Target, a Sel1 repeat family protein from a Gammaproteobacteria bacterium: MSAVAAPEQQVTVDLAGLQRNAQAGDRMAQYNLGVLCETGRHGVPMDKAEAVRWYRKSAEQGYENAQYNLGVLYLRGEGVEENREAALHWLGLAADQLNPAAISALEKLGVQKPDPDGE

Starting design, a 64-residue minibinder: SPPTASQLSRKLENLGDQQEYYEYMKEQSDGEQAAEYAAELAKIKAQKKYFAKLLRRAKRRERQ

Predicted structure:
Amino acid sequence: MSAVAAPEQQVTVDLAGLQRNAQAGDRMAQYNLGVLCETGRHGVPMDKAEAVRWYRKSAEQGYENAQYNLGVLYLRGEGVEENREAALHWLGLAADQLNPAAISALEKLGVQKPDPDGE
Amino acid sequence: SPPTASQLSRKLENLGDQQEYYEYMKEQSDGEQAAEYAAELAKIKAQKKYFAKLLRRAKRRERQ
Repeated sequence: MSAVAAPEQQVTVDLAGLQRNAQAGDRMAQYNLGVLCETGRHGVPMDKAEAVRWYRKSAEQGYENAQYNLGVLYLRGEGVEENREAALHWLGLAADQLNPAAISALEKLGVQKPDPDGE
Repeated sequence: SPPTASQLSRKLENLGDQQEYYEYMKEQSDGEQAAEYAAELAKIKAQKKYFAKLLRRAKRRERQ
């Protein structure tokens, strides 16, 4: 009989499932895995470069929260070389989806959204 | 310019998808992780309420 040691203490999140779904292209799983990498929570080592990679995959699929987080990381140079143009690109896409944090961030940076009505 | 009814409807649909995802994740979690997902759900529900109000205003505006 194989004595399989009890699994390491029950993880409150199914990390293997999250990783599997993120690798399969689920944009919200990619975003959430990115958050864990950025913060180093729930048994995930903090790795901001890895967080950037997951956020980018999620952001390229149009997920507004990933677009916002990726933009912020570019503003701060965290996990990726600081790049204001890249930051404005990603924040702009999130703001186009009415992401409130992205809209607020752009306002603080002094960037006005295009106004097609001219009002 | 204020957002259009079409933009607001798309936003609400996306928030609904997010809510469904985090409800599932919360149900599959416990402890601190479930609480974190519940906090995300609270933010999503507040945004849905806000944008639903804006959608009603946009629909009235566009019917005039």

All structures and binding outcomes here are computational predictions, and none has been measured.

## Y21F

What happens when Y21F removes a hydroxyl from the binder's first helix? The modelled interface deteriorates sharply. Y21 rests against the target's M28, but with F21 the binder has no reliably predicted position. The ring is still there, so the hydroxyl seems to matter, though the starting contacts do not show why.

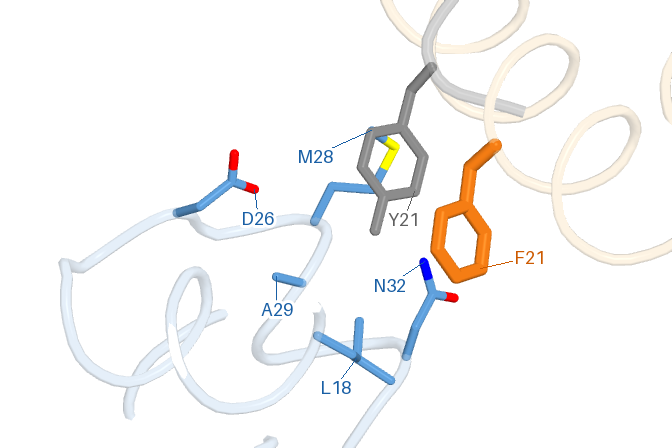
Y21F near the target's M28 and N32, with the old side chain gray, the new one orange and target residues blue. The close-ups each come from a single predicted structure, whose polar contacts are dashed; only those that persist from model to model count as bonds in the text.

## K11Y

How does K11Y, earlier in that helix, compare with the starting design? Predicted affinity decreases steeply. K11 forms a salt bridge with the target's E64, hydrogen bonds to the backbone of Q97 and L98, and lies against L98. Tyrosine has no positive charge to offer this site, which may be why the variant cannot be placed with confidence.

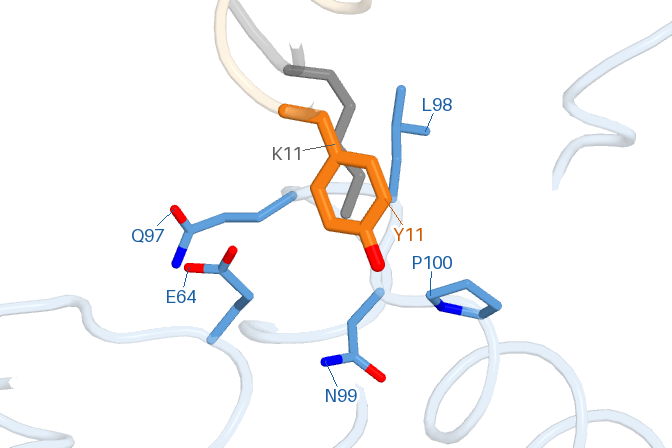
K11Y beside the target's E64, Q97 and L98.

## M25F

What does a ring do further along the first helix, in M25F? The modelled interface deteriorates greatly. M25 only grazes the target's L18, and F25 leaves the binding arrangement uncertain. So faint a contact explains little, though a rigid ring may fit less easily than flexible methionine.

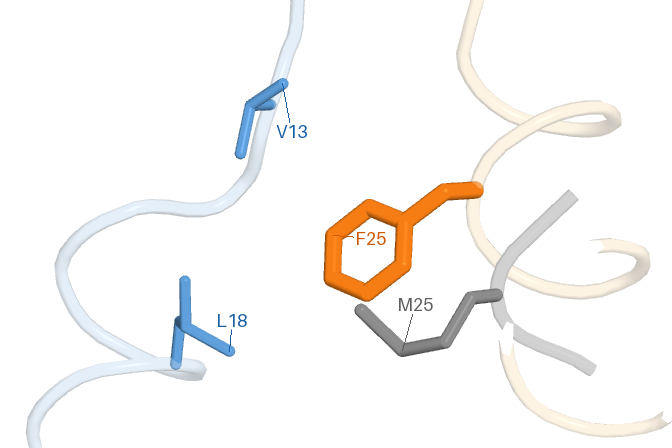
M25F near the target's V13 and L18.

## E36D

What if E36D shortens an acidic side chain in the second helix? Predicted affinity increases, and this variant becomes the current lead. Like glutamate, D36 makes a salt bridge with the target's R41 and a hydrogen bond to H42. Elsewhere, the binder's Q18 and Y21 gain hydrogen bonds to the target's N65 and N32, respectively. The shorter acid may let the binder seat itself better.

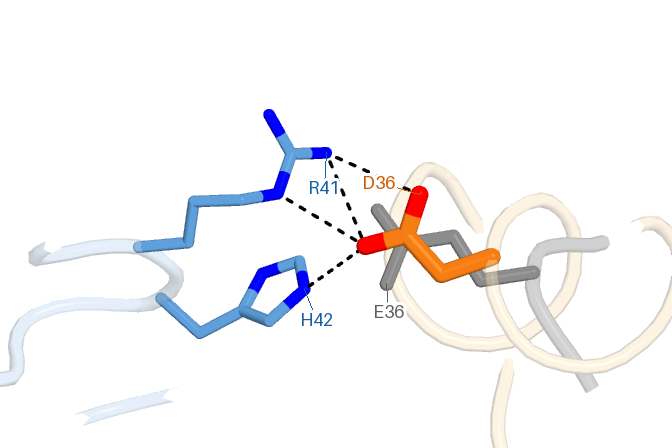
E36D with the target's R41 and H42.

## E32H

One helical turn away, how does E32H fare? The modelled interface deteriorates relative to the current lead. The binder's E32 pairs with the target's R41, whereas histidine loses that salt bridge and only brushes H42. The new hydrogen bonds from the binder's Q18 and Y21 also disappear, suggesting that the ring disturbs the wider fit.

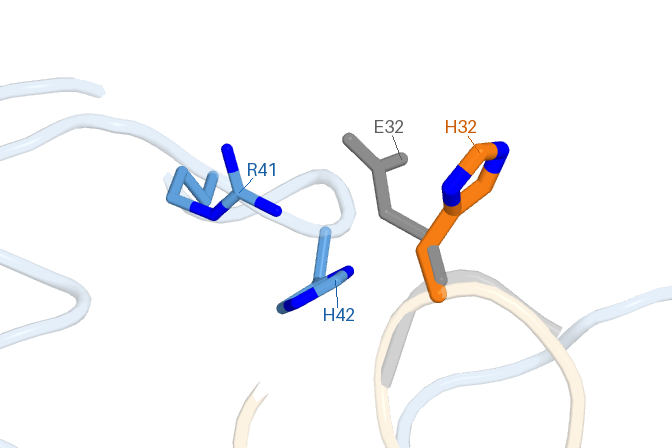
E32H next to the target's R41 and H42.

## F51L

Can leucine stand in for phenylalanine later in the second helix, in F51L? Predicted affinity decreases by a wide margin. Both side chains contact the target's L98. However, the binder's K11 loses its packing and backbone hydrogen bond with L98, and Q18 loses its bond to the target's N65. The larger ring probably supports the arrangement that holds K11 in place.

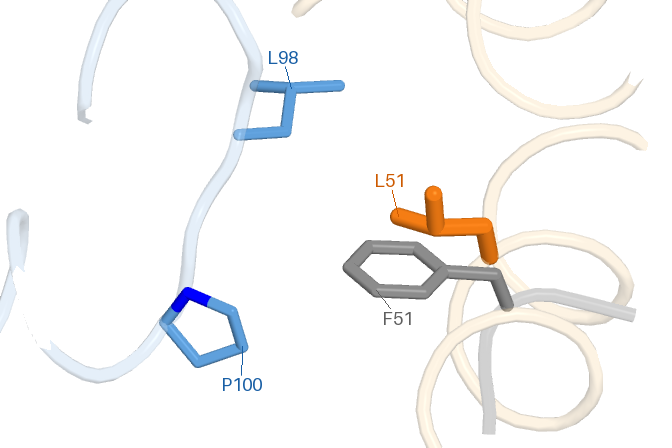
F51L near the target's L98 and P100.

## K11I

What about a branched, nonpolar side chain in the first helix, with K11I? The modelled interface deteriorates severely, and no dependable binding position emerges. Isoleucine can reproduce neither lysine's salt bridge to the target's E64 nor its hydrogen bonds to Q97 and L98. Taken with K11Y, this suggests a need for a long side chain with a positive tip.

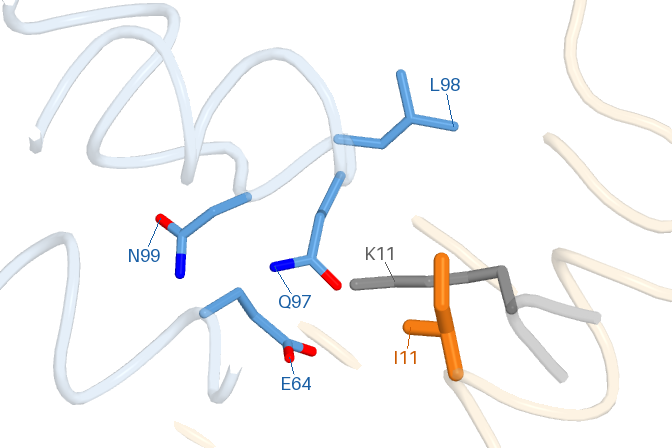
K11I with the target's E64, Q97 and L98.

## L8D

What follows when L8D puts a charge near the start of the first helix? There is a large decrease in predicted affinity. Leucine and aspartate both make only glancing contact with the target's L98, but the binder's P3 and Q18 lose their contacts with the target's P116 and N65. Perhaps the charge unsettles a nonpolar patch, or aspartate weakens the helix.

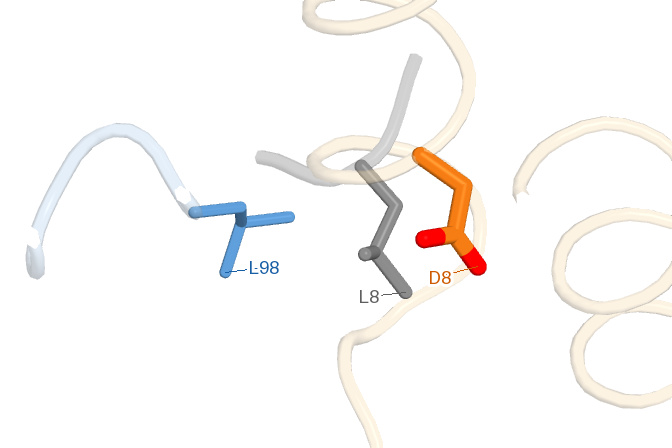
L8D beside the target's L98.

## E32R

What does reversing a charge in the second helix do, in E32R? Predicted affinity decreases. The binder's R32 lies against the target's H42, but the salt bridge to R41 gives way to a close approach of like charges. Repulsion plausibly outweighs the added packing.

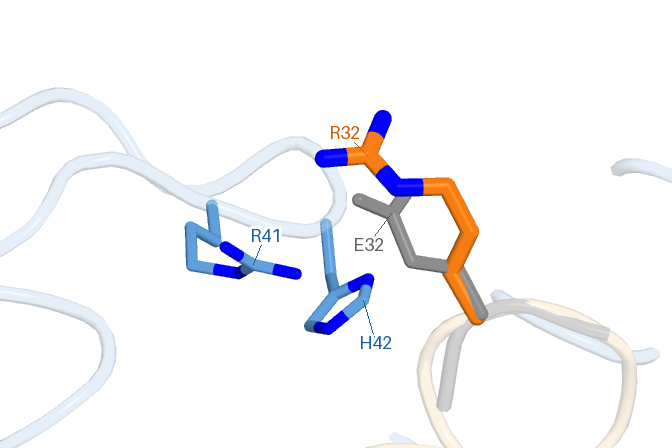
E32R with the target's R41 and H42.

## S6E

Does S6E, early in the first helix, make a difference? The modelled interface is essentially unchanged. Neither serine nor glutamate has a lasting contact with the target, so the added charge seems to find no partner. The current lead keeps S6.

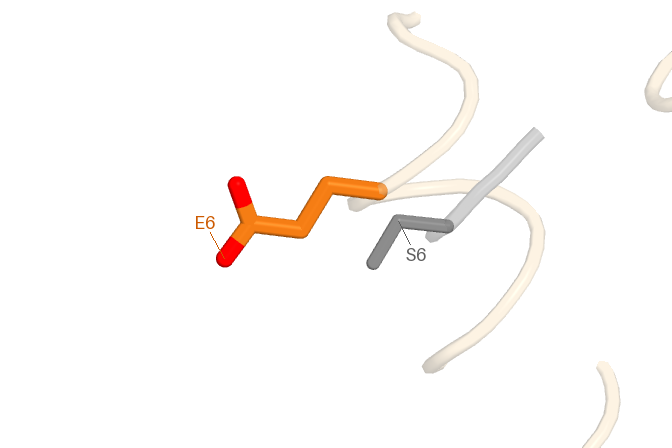
S6E, with no target residue close enough to be drawn.

## R61Q

And what of removing a charge near the end of the second helix, with R61Q? Predicted affinity holds about level, and the change is not kept. Neither side chain steadily engages the target. The binder's P3 and Q18 again lose their contacts with the target's P116 and N65, so those losses alone are unlikely to explain L8D.

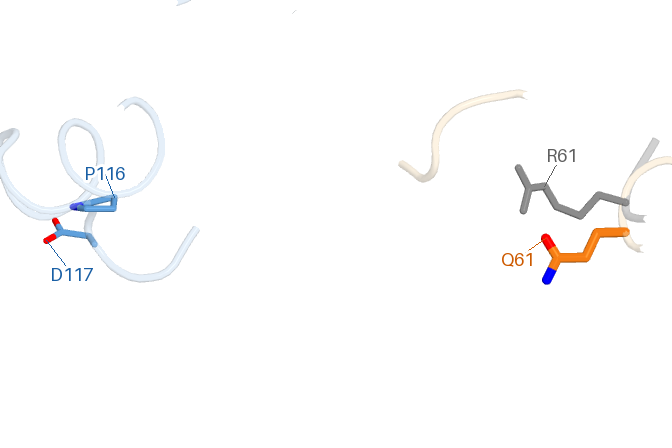
R61Q near the target's P116 and D117.

## E32D

How does the second helix take another shortened acid, E32D? The modelled interface scores about the same, so the current lead retains glutamate. The binder's D32 only skims the target's R41 and H42, without a salt bridge, and the P116 and N65 contacts go too. That bridge appears dispensable, so E32H and E32R probably suffer from what they introduce.

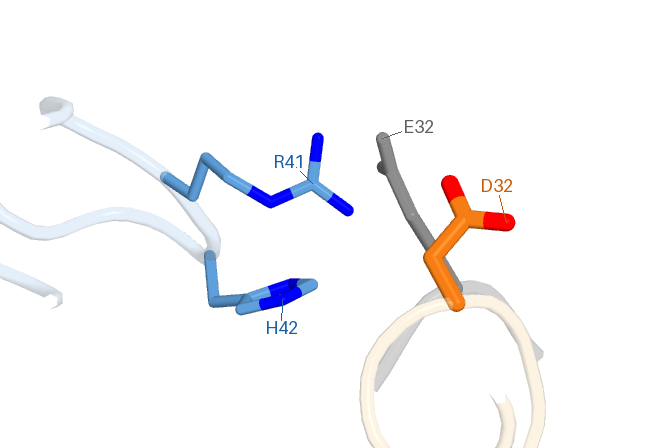
E32D beside the target's R41 and H42.

## M25F with D36

Does M25F in the first helix behave differently now that the binder carries D36? Predicted affinity again decreases sharply. Methionine's faint contact with the target's L18 becomes an equally faint one between F25 and the target's N21, while the binder's Y21 loses its hydrogen bond to the target's N32. The ring seems awkward in either background.

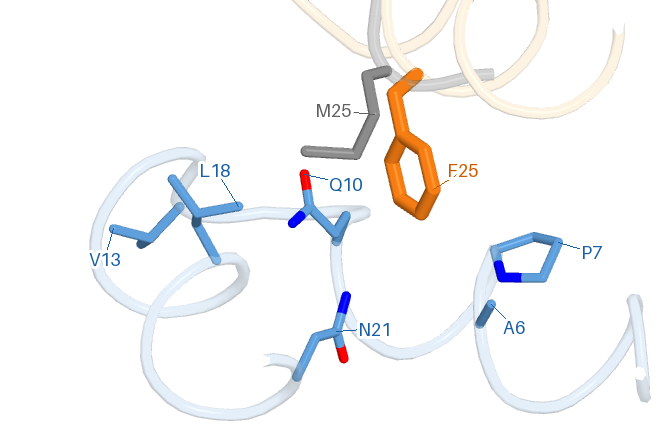
M25F among the target's V13, L18 and N21.

## Q28H

What does Q28H do at the far end of the first helix? The modelled interface improves, making this variant the current lead. The binder's Q28 has no consistent target contact, but H28 settles against the target's V11, and its backbone hydrogen bonds to the backbone of V13. The ring may help position this target loop for backbone pairing. The gain comes despite losing the bond from the binder's Q18 to the target's N65.

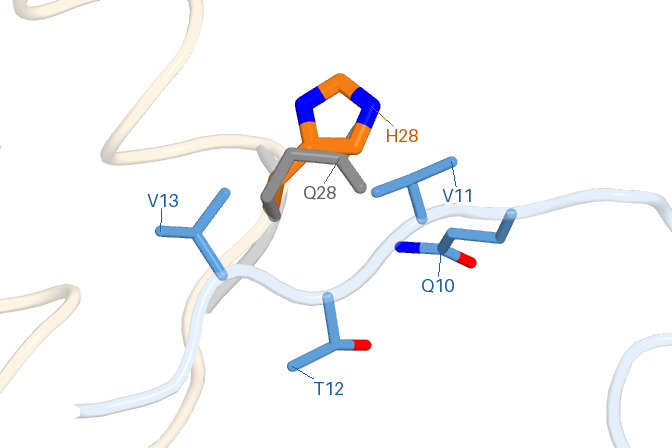
Q28H alongside the target's V11 and V13.

## D36L

What if D36L makes this second-helix position nonpolar? Predicted affinity decreases against the current lead. Aspartate's salt bridge to the target's R41 and hydrogen bond to H42 vanish, and leucine finds no steady contact in return. The binder's K11 also loses its bond to the backbone of the target's L98. This polar loop appears to favor an acid opposite it.

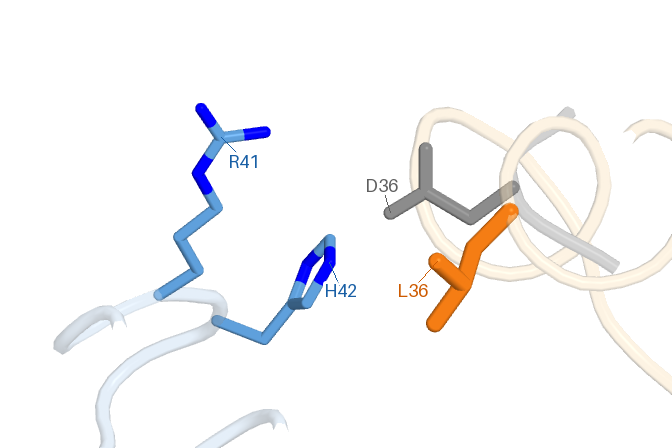
D36L near the target's R41 and H42.

## Y50H

Does exchanging rings in the second helix, with Y50H, matter? Predicted affinity hardly moves, and the current lead keeps Y50. Neither ring maintains contact with the target, which probably explains why this position tolerates a change when the neighboring F51 does not.

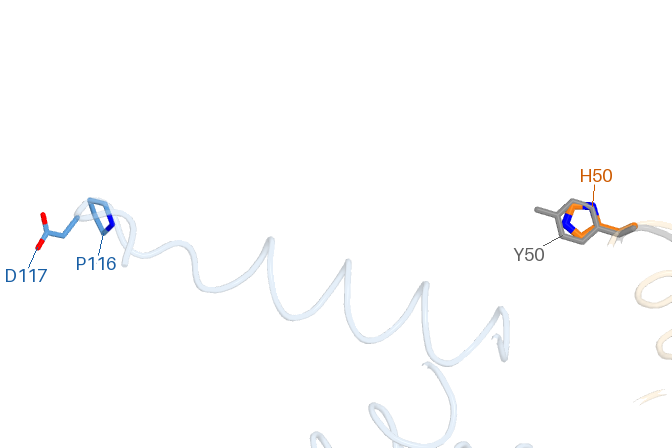
Y50H near the target's P116 and D117.

## Y21M

How does a flexible chain do in place of a first-helix ring, in Y21M? The modelled interface deteriorates markedly. Methionine still meets the target's M28 but loses tyrosine's hydrogen bond to the target's N32. The binder's Q18 gives up its packing with the target's M28 and its bond to Y63, and K11 loses its bond to L98. New contact between the binder's E32 and the target's H42 does not compensate. Together with Y21F, this suggests that nonpolar contact alone is insufficient here.

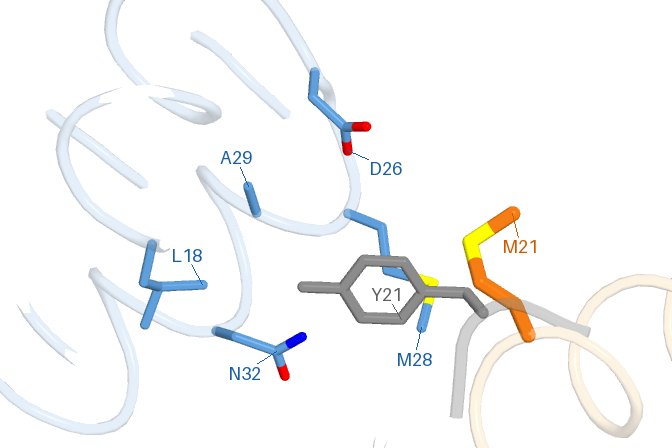
Y21M with the target's M28 and N32.

## E32T

What about a small, neutral side chain in the second helix, with E32T? Predicted affinity stays much the same, and the change is not carried forward. Threonine trades the salt bridge with the target's R41 for a hydrogen bond to H42, and the binder's Q18 regains its bond to the target's N65. A negative charge again looks optional here.

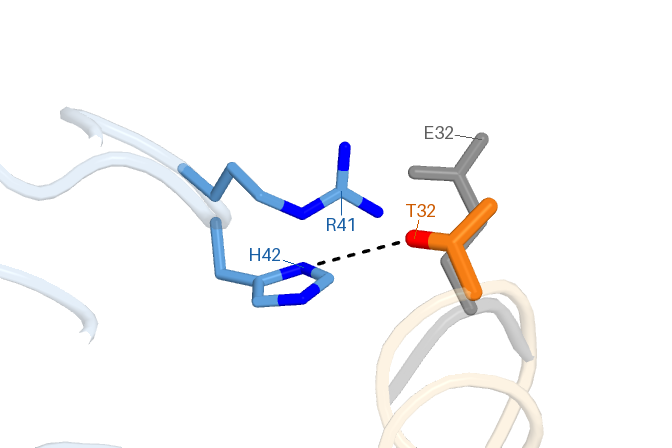
E32T beside the target's R41 and H42.

## H28L

Can leucine do histidine's job at the end of the first helix, in H28L? The modelled interface deteriorates, so H28 stays. Both the packing against the target's V11 and the backbone bond to V13 disappear. The binder's M25 also loses contact with V13, and Y21 loses its bond to the target's N32. Since neither glutamine nor leucine holds this loop, histidine's flat, polar ring seems to offer more than bulk.

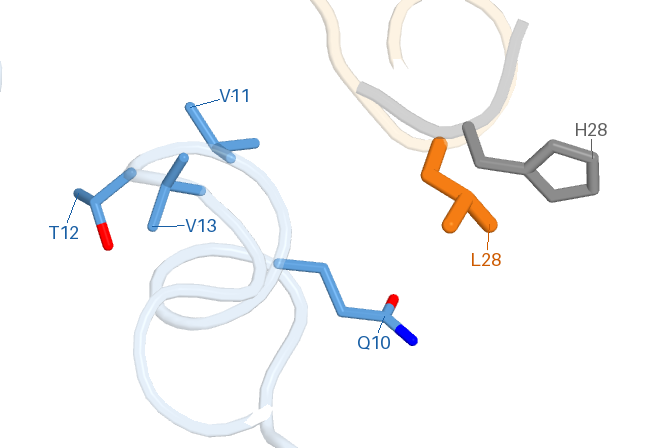
H28L near the target's V11 and V13.

## What this target wants

The best design overall carries Q28H/E36D and has a confidently modelled interface, with higher predicted affinity than the starting design.

Final sequence: SPPTASQLSRKLENLGDQQEYYEYMKEHSDGEQAADYAAELAKIKAQKKYFAKLLRRAKRRERQ

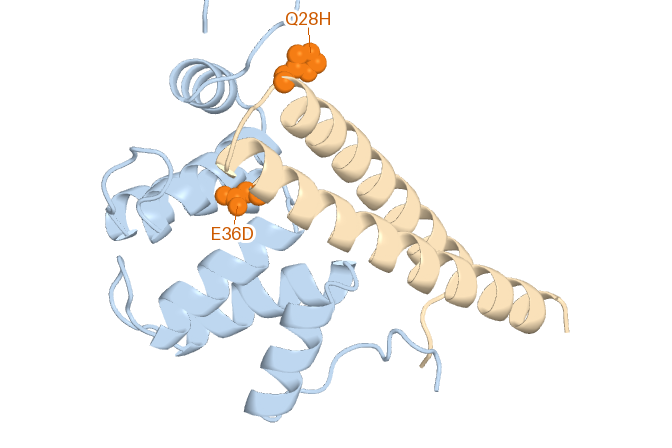
The final complex, with the target pale blue, the binder pale orange and the side chains changed by Q28H/E36D as orange spheres.

In the binder's first helix, the predictions favor lysine at 11 for the target's E64 and the backbone of Q97 and L98, and tyrosine at 21 for the target's M28 and N32. They prefer flexible methionine at 25 and histidine at 28 along the target loop holding V11 and V13. In the second helix, they favor a short acid at 36, facing the target's R41 and H42, and phenylalanine at 51 against L98. The binder's P3, Q18, Y22, Q33 and Q47 also contact the target, but their preferences are untested.

Binder positions 6, 50 and 61 tolerate the changes tried, and position 32 accepts glutamate, aspartate or threonine. The predictions argue against histidine or arginine at 32, aspartate at 8, phenylalanine at 25, leucine at 28, 36 or 51, and giving up either the charge of K11 or the hydroxyl-bearing ring of Y21.